# Redesigning a minibinder for an archaeal CDGSH protein

A phenylalanine sits on a loop of our target, an archaeal iron-binding zinc finger CDGSH type domain-containing protein. Our 74-residue minibinder starts with its first helix against that ring, while its second helix and the following loop reach charged residues elsewhere.

The target: MKEYSCDGLIVRWNPEKCIHAKECVNGLPQVFNHNSRPWINMQGASPAQIMKVIDRCPSGALSYQEKAPESSEKNASNERYASIKVVKNGPLLVEGDCRLFNSDGNEMAEGAFALCRCGASRKKPFCDGSHIKITFDDTK

The starting binder: SLSEAERAYIAMMFYMPFYYKNMDDLMELKRKDPEKYARIRAKEKEVRRRMARGEDPEKTMKELYAFWEEIKRQ

Structure prediction before any mutation:
């Protein structure tokens, strides 16, 4: 896997998954140019334009990670670190590499989901929006 | 304007119904065909990012459902 970076954006390329997707090449030739060294020129367009083109890549050969300049606290483990974010009066948002196991010890879910805090979900342990319907107040 | 955190939360709420419906099949796919599993998981991330950037959630989620049906047919 190869990485290319500019202020605020890291682009990753996996050559084993390259399928010559037209969206990657045709959408931003000033960025994706096989006659250039390196072939991905991170200075060729804005981060937003680069992300838009990569978002339409069907193979997963290209991916990106946004960097937040104002909160540039990073350590070596952050990029592989699963996060759990508390939504005020709402669920836990789980993102990253995280495996969820049921009470029998069987894996039931992996990465990117929302977990109920309010107790009213009909899809437990997952959030189904019931926290809004009951006006869940997490300060009580 | 909505913060990044608020956009991510909203995108997750539009995404979760797909996950509830398909999570058993996704876990089975992970065991049986990890390469197809990686493809659908990558598409799920793409769709959440596009919704968080302001793409129409109903159109974007329709693309995810269609992609999943294609994966299952292969």
């Amino acid at each position: 896997m190869k990485e290319y970076s500019c202020d605020g954006l890291i682009v990753r390329w996996n050559p084993e998954k390259c399928i010559h997707a037209k969206e990657c090449v045709n959408g931003l030739p000033q960025v994706f140019n096989h006659n250039s060294r390196p072939w991905i020129n991170m200075q060729g367009a804005s981060p937003a334009q680069i992300m838009k083109v990569i978002d339409r890549c069907p193979s997963g050969a290209l991916s990106y990670q946004e960097k937040a300049p104002e909160s540039s606290e990073k350590n070596a483990s952050n990029e592989r670190y699963a996060s759990i974010k508390v939504v005020k009066n709402g669920p836990l948002l789980v993102e990253g590499d995280c495996r969820l196991f049921n009470s029998d010890g069987n894996e039931m879910a992996e990465g990117a989901f929302a977990l109920c805090r309010c107790g009213a979900s009909r899809k437990k342990p997952f959030c189904d929006g019931s926290h809004i319907k009951i006006t869940f107040d997490d300060t009580k | 304007s909505l913060s990044e955190a608020e956009r991510a939360y909203i995108a997750m709420m539009f995404y979760m119904p797909f996950y509830y419906k398909n999570m058993d099949d996704l876990m089975e796919l992970k065991r049986k065909d990890p390469e197809k599993y990686a493809r659908i998981r990558a598409k799920e991330k793409e769709v959440r990012r596009r919704m968080a950037r302001g793409e129409d959630p109903e159109k974007t989620m329709k693309e995810l459902y269609a992609f999943w049906e294609e994966i299952k047919r292969q």

All structures and binding effects here are computed, with nothing measured in the lab. Each step makes a script-chosen change to the incumbent, the best design so far.

## Step 1: Glu55→Gln

Glu55, in the binder's loop, forms a salt bridge with target Arg56. Is predicted binding weaker or stronger with Glu55→Gln?

Result: Neither, so the starting design stays. Gln55 hydrogen-bonds to target Asp55, and binder Arg49 pairs with target Glu66, perhaps offsetting the lost bridge.

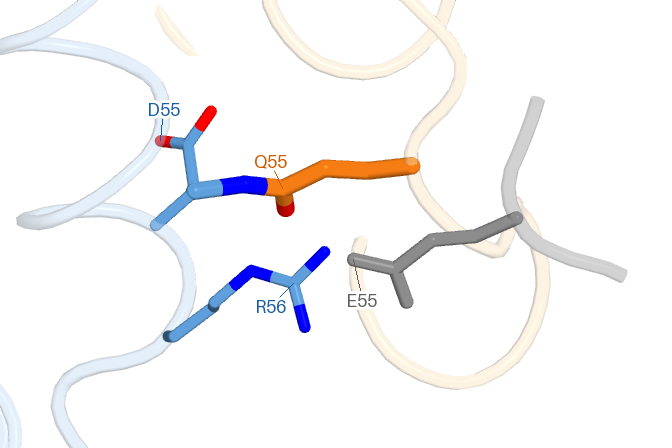
Glu55→Gln, with the old side chain gray, the new one orange, and target Asp55 and Arg56 blue. Here and below, any dashes link polar atoms that lie close in one sampled model; the text counts only contacts that most of the models share.

## Step 2: Arg49→Tyr

Arg49, on the binder's second helix, pairs with target Asp55. Does Arg49→Tyr bring a predicted gain, a loss or no change?

Result: No change, and the incumbent stays. Tyr49 finds no lasting partner, suggesting that this salt bridge is dispensable.

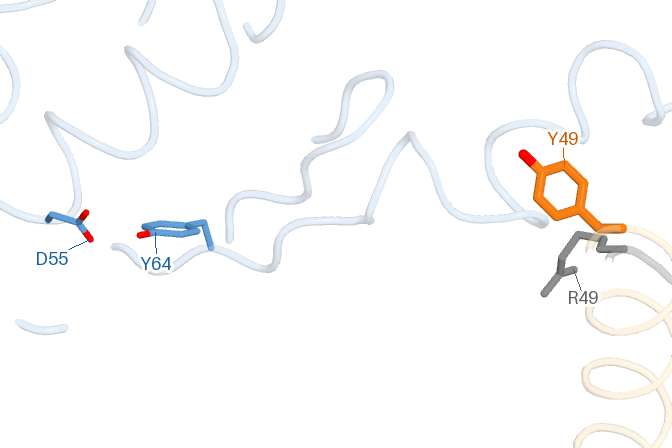
Arg49→Tyr near target Asp55 and Tyr64.

## Step 3: Met13→Glu

Met13, on the binder's first helix, rests against target Cys127. Is modelled binding increased, decreased or unchanged by Met13→Glu?

Result: Greatly decreased, and the change is dropped. The binder can no longer be placed reliably. A likely reason is the cost of pulling a charged group out of water into a largely nonpolar spot.

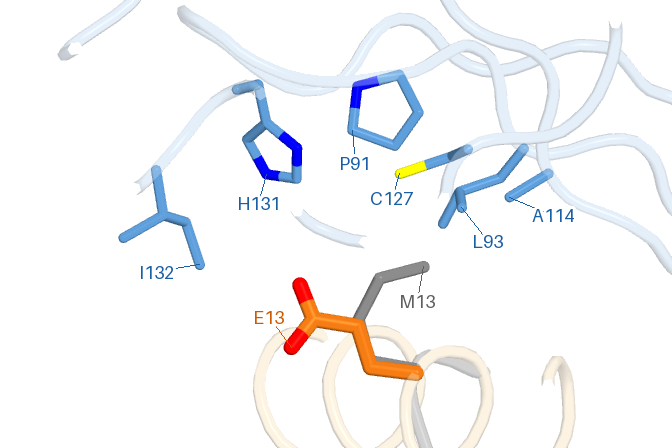
Met13→Glu overlaid on the earlier pose, near target Pro91, Leu93, Cys127 and His131.

## Step 4: Met13→Glu/Arg49→Glu

Binder Met13 touches target Cys127, and binder Arg49 pairs with target Asp55. Which is predicted to bind more strongly, Met13→Glu/Arg49→Glu or the incumbent?

Result: The incumbent, by far. The variant's placement is uncertain. Glu13 alone causes a large loss, so there is no need to blame Glu49.

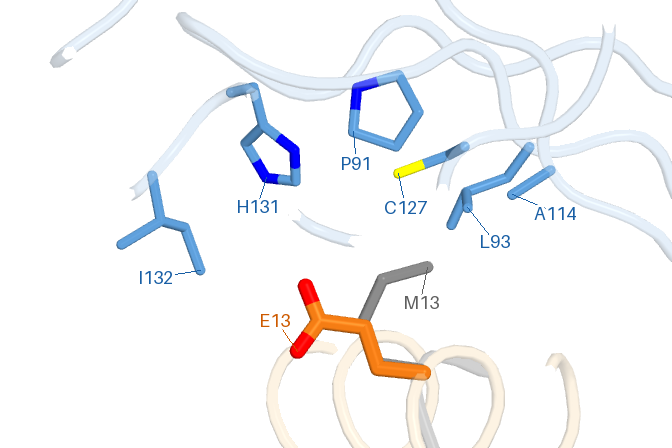
Met13→Glu from this pair, overlaid on the earlier pose near target Ala114, Cys127 and Ile132.

## Step 5: Ala8→Arg

Ala8, early in the binder's first helix, has no regular contact with the target. After Ala8→Arg, how well is the design expected to bind?

Result: Probably better than before, and it becomes the incumbent. The long arginine reaches target Glu95, forming a salt bridge that apparently outweighs the nearby positive charge of target Lys85.

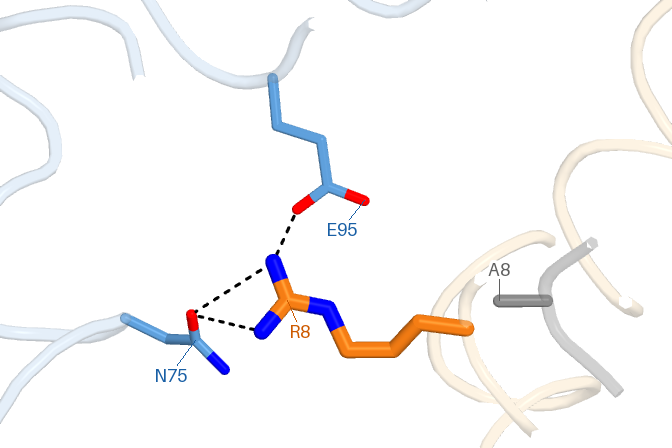
Ala8→Arg with target Asn75 and Glu95.

## Step 6: Phe14→Arg/Tyr19→Leu

On the binder's first helix, Phe14 has no steady target partner. Tyr19 lies against target Ala109, Phe113 and Phe126 and hydrogen-bonds to the backbone of Glu110. Does Phe14→Arg/Tyr19→Leu tend to improve or spoil predicted binding?

Result: It improves it greatly, and both changes join Arg8 in the incumbent. Leu19 keeps the contacts with the phenylalanines, while Arg14 has no lasting target contact. Binder Tyr20 settles against target Phe126, and binder Arg41 trades hydrogen bonds to the backbone of target Glu110 and Gly111 for packing against Glu110.

The smaller leucine may fit the aromatic patch more comfortably, but neither change is tested alone, so the credit cannot be assigned.

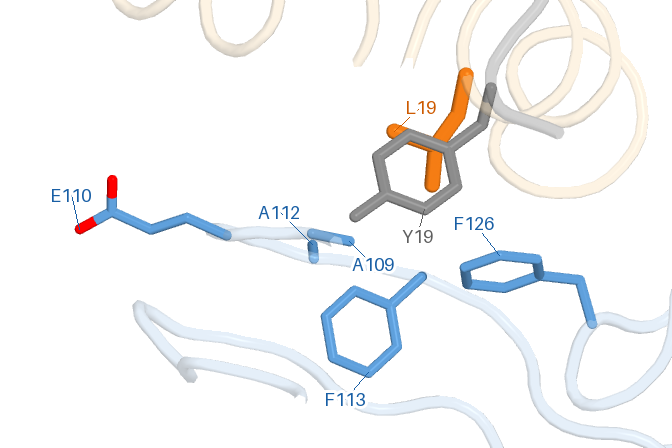
Tyr19→Leu among target Ala109, Glu110, Phe113 and Phe126.

## Step 7: Lys30→Phe

Lys30, on the binder's first helix, forms salt bridges with target Glu107 and Glu110, close to the target's positive Arg99. Is predicted binding weaker or stronger with Lys30→Phe?

Result: Much weaker, so Lys30 stays. No dependable binding arrangement emerges, probably because an uncharged ring cannot replace lysine as a partner for the glutamates.

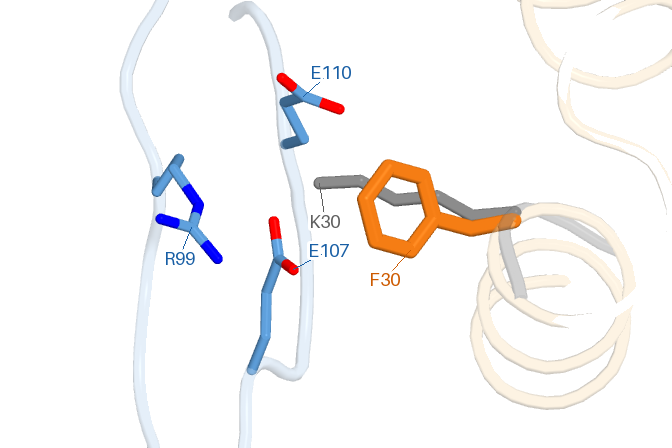
Lys30→Phe overlaid on the earlier pose, with target Arg99, Glu107 and Glu110.

## Step 8: Arg8→Asn/Met16→Tyr

Binder Arg8 pairs with target Glu95, while Met16, midway along the same helix, nestles against target Phe113, Ala114 and Phe126. Is a gain, a loss or no change predicted from Arg8→Asn/Met16→Tyr?

Result: A large loss, and both are discarded. The complex cannot be modelled with confidence. Short, neutral asparagine cannot keep the salt bridge, and tyrosine may crowd the phenylalanines. Either or both could be responsible.

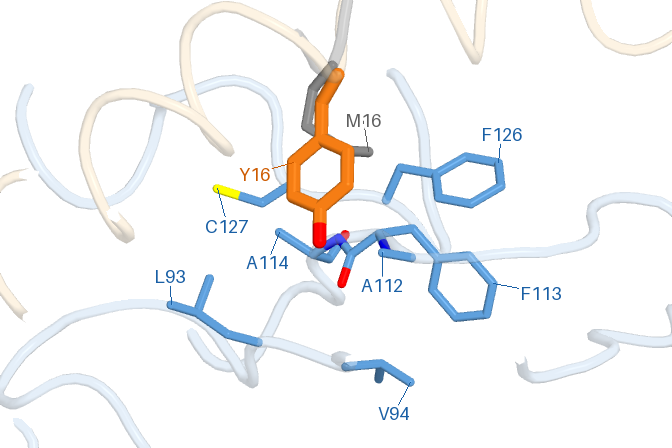
Met16→Tyr overlaid on the earlier pose, near target Phe113, Ala114 and Phe126.

## Step 9: Leu19→Ala/Arg50→Glu

Binder Leu19 touches target Phe113 and Phe126, and Arg50, on the second helix, sits near the like charge of target Arg56. Does Leu19→Ala/Arg50→Glu leave computed binding increased, decreased or unchanged?

Result: Sharply decreased, so the incumbent stands. The binder shifts, Ala19 loses touch with the target, and Glu50 only grazes target Arg37. Losing leucine's nonpolar bulk is a plausible cause, though the charge reversal may contribute.

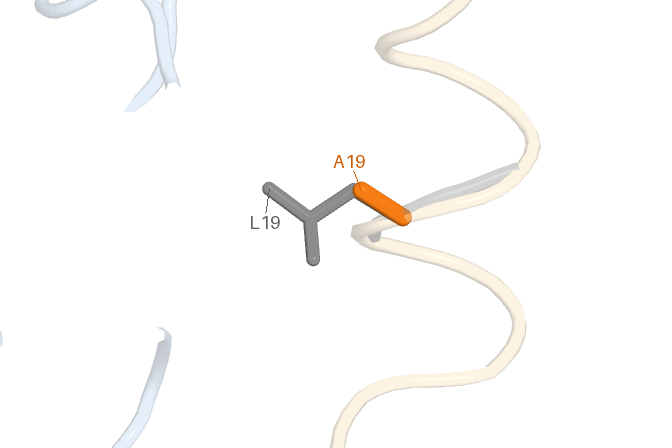
Leu19→Ala, with the old binder overlaid on the new pose.

## Step 10: Arg49→Leu

In the incumbent, binder Arg49 only brushes target Asp55. Which should bind more strongly in the predictions, Arg49→Leu or the incumbent?

Result: Neither; they look equivalent, and Arg49 stays. Leu49 makes no stable target contact, but there seems to be little to lose here.

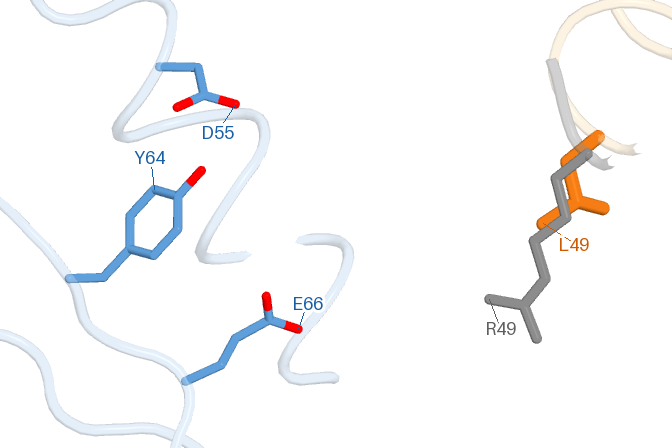
Arg49→Leu near target Asp55, Tyr64 and Glu66.

## Step 11: Arg49→Glu

Arg49→Glu reverses the binder's charge at that same glancing contact with target Asp55. How well is this variant expected to bind?

Result: Probably about as well as before, so it is not kept. Glu49 has no steady partner. Binder Arg41 gains a hydrogen bond to the target's Glu110 backbone, binder Arg48 meets target Ala112, and binder Tyr20 leaves target Phe126. The tie supports Glu13 as the cause of the loss in step 4.

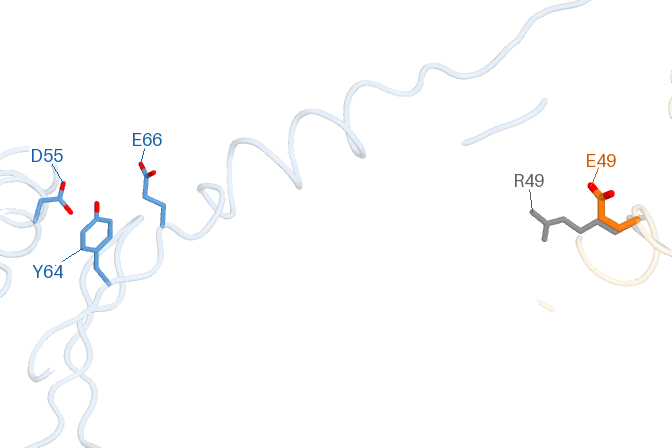
Arg49→Glu near target Asp55, Tyr64 and Glu66.

## Step 12: Glu55→Arg

Binder Glu55 still pairs with target Arg56. Would Glu55→Arg tend to improve or spoil modelled binding?

Result: It seems to do neither, and the incumbent remains. Arg55 hydrogen-bonds to the backbone of target Asp55. A flexible side chain on a loop may have room to avoid repulsion.

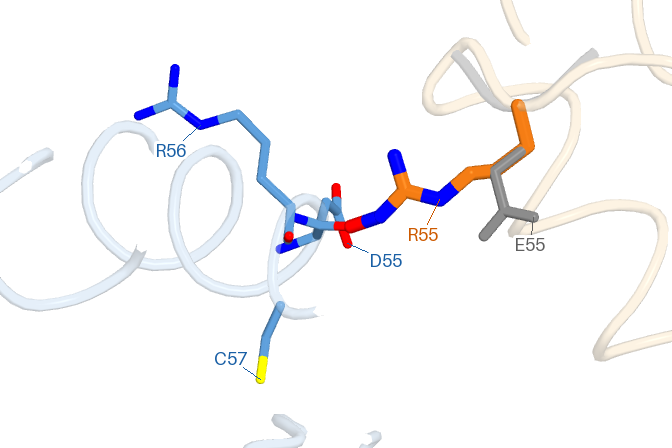
Glu55→Arg near target Asp55, Arg56 and Cys57, with the old binder overlaid on the new pose.

## Step 13: Met16→Leu/Met23→Ile

On the binder's first helix, Met16 contacts target Phe113, Ala114 and Phe126, and Met23 contacts target Met108 and Phe126. Is predicted binding weaker or stronger with Met16→Leu/Met23→Ile?

Result: Far weaker, so both methionines stay. Leu16 retains target Phe113 and Ala114, and Ile23 meets target Ala109, but neither reaches Phe126. Binder Tyr9 also loses target Pro91 and His131, and binder Met13 loses target Cys127.

Branched side chains may lack the reach and flexibility this surface needs, although the two changes cannot be judged separately.

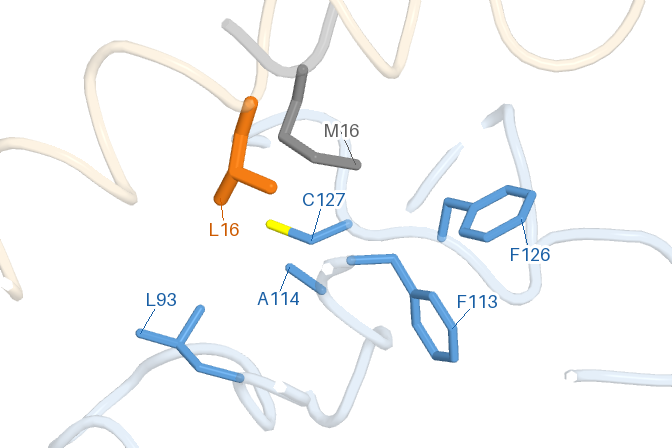
Met16→Leu among target Leu93, Phe113, Ala114, Phe126 and Cys127.

## Step 14: Glu55→Asp

Glu55→Asp shortens the binder side chain that bridges to target Arg56. Is the prediction a gain, a loss or no change?

Result: No change, and Glu55 stays. The aspartate holds no lasting target contact, another sign that this bridge adds little.

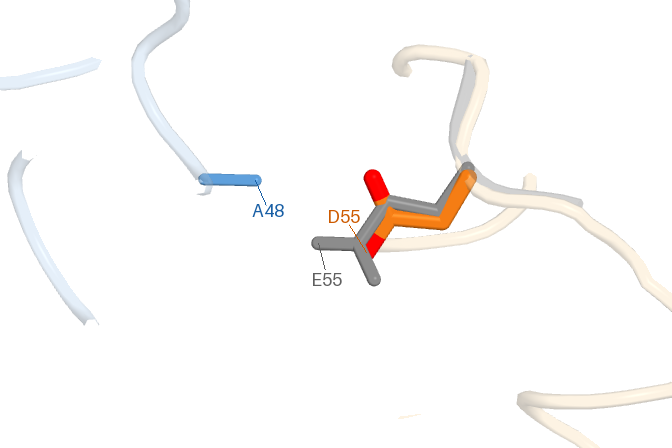
Glu55→Asp near target Ala48, with the old binder overlaid on the new pose.

## Step 15: Lys30→Tyr/Lys45→Met

Binder Lys30 pairs with target Glu107 and Glu110, and Lys45, on the second helix, with target Asp97. Is computed binding increased, decreased or unchanged by Lys30→Tyr/Lys45→Met?

Result: Heavily decreased, and neither is kept. The binder has no reliable placement. Removing positive partners from acidic residues is the likely cause, echoing step 7, but the share due to Lys45 is unknown.

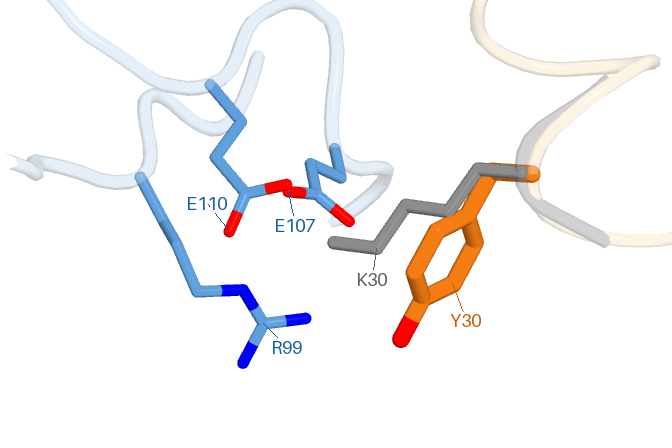
Lys30→Tyr overlaid on the earlier pose, with target Arg99, Glu107 and Glu110.

## Step 16: Met13→Ile

Binder Met13 leans on target Cys127. Between Met13→Ile and the incumbent, which has the stronger predicted binding?

Result: Neither; they look equivalent, so Met13 stays. Ile13 lightly touches target Pro91, Cys127 and His131. Binder Tyr37 gains packing against target Glu110, and binder Arg41 hydrogen-bonds to the target's Gly111 backbone. Set beside glutamate's result, this suggests that nonpolar character matters more here than exact shape.

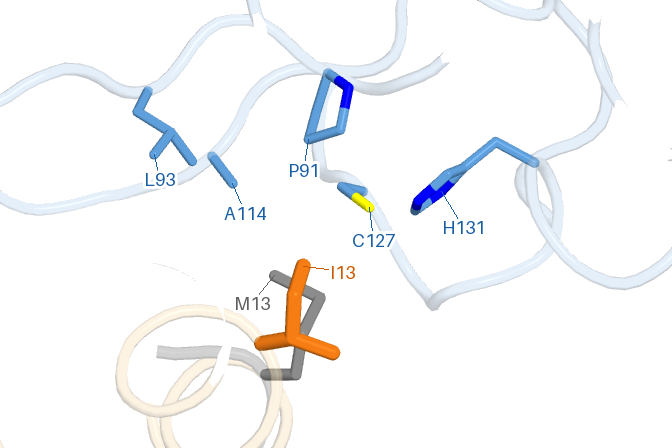
Met13→Ile among target Pro91, Leu93, Cys127 and His131.

## Step 17: Arg53→Ile

Arg53, late in the binder's second helix, forms a salt bridge with target Asp55. After Arg53→Ile, how well is the design predicted to bind?

Result: Probably about as well as before, and the incumbent holds. Ile53 has no persistent target contact, so this bridge also looks optional.

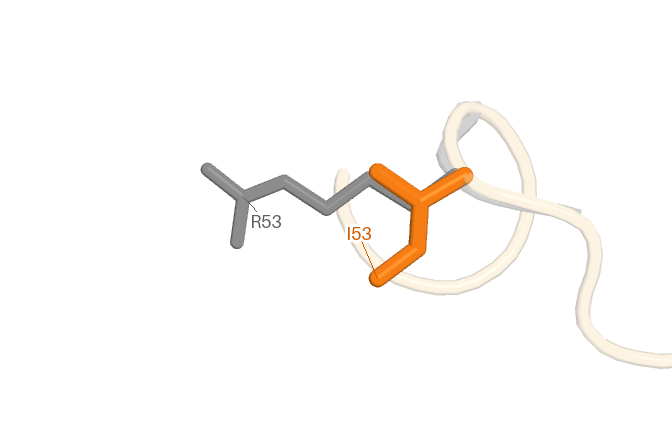
Arg53→Ile, with the old binder overlaid on the new pose.

## Step 18: Arg49→Val

Binder Arg49 skims target Asp55. Does Arg49→Val tend to improve or spoil predicted binding?

Result: It appears to do neither and is not adopted. Val49 has no steady partner, the binder shifts, and its Arg41 gains a hydrogen bond to the target's Glu110 backbone. Position 49 seems too peripheral for its chemistry to matter much.

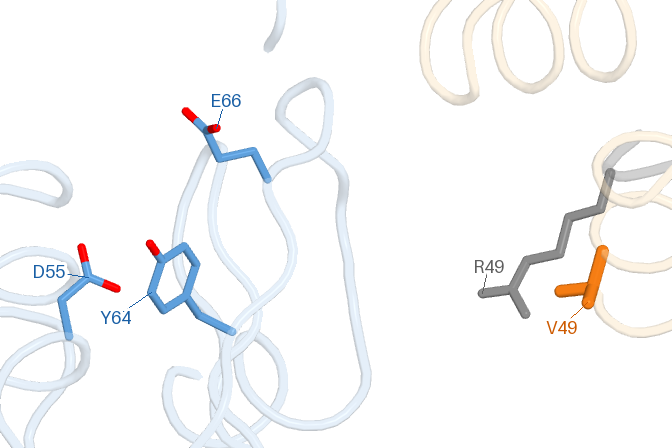
Arg49→Val near target Asp55, Tyr64 and Glu66.

## The final design: Ala8→Arg/Phe14→Arg/Tyr19→Leu

The best design overall comes from step 6. Its interface is modelled with confidence, and it is predicted to bind far better than the start.

Its sequence: SLSEAERRYIAMMRYMPFLYKNMDDLMELKRKDPEKYARIRAKEKEVRRRMARGEDPEKTMKELYAFWEEIKRQ

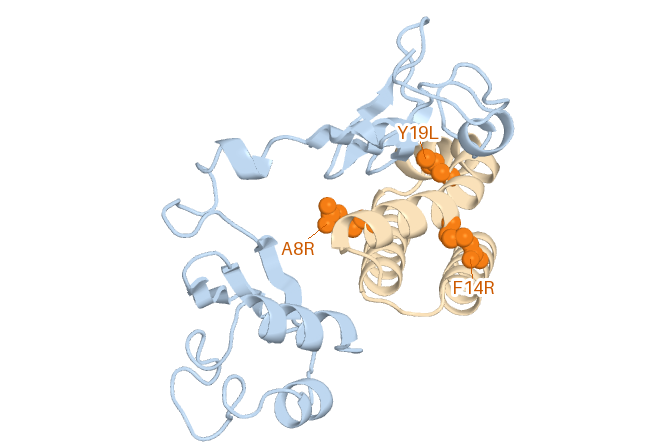
The final complex, with the target pale blue, the binder pale orange, and the changed side chains Arg8, Arg14 and Leu19 as orange spheres.

## What this target wants

The predictions favor a first helix with a well-fitted nonpolar face against target Phe113 and Phe126. Binder Met12, Met16, Leu19, Tyr20 and Met23 cover this patch, flanked by Tyr9 and Met27, though positions 9, 12, 20 and 27 go untested. Leu19 is favored together with Arg14, and position 13 accepts methionine or isoleucine.

Around that core, they favor long, positive side chains facing the target's acids: binder Arg8 at Glu95, and binder Lys30 at Glu107 and Glu110. Binder Arg41 and Lys45 also pair with target Asp97, though their individual worth is unknown. Binder positions 49, 53 and 55 tolerate every single change tried, a reminder that a modelled salt bridge need not add strength.

The predictions argue against glutamate at position 13 and an aromatic ring in place of Lys30. On the less direct evidence of paired changes, they also discourage shrinking Leu19 to alanine, enlarging Met16 to tyrosine, and giving positions 16 and 23 branched side chains together.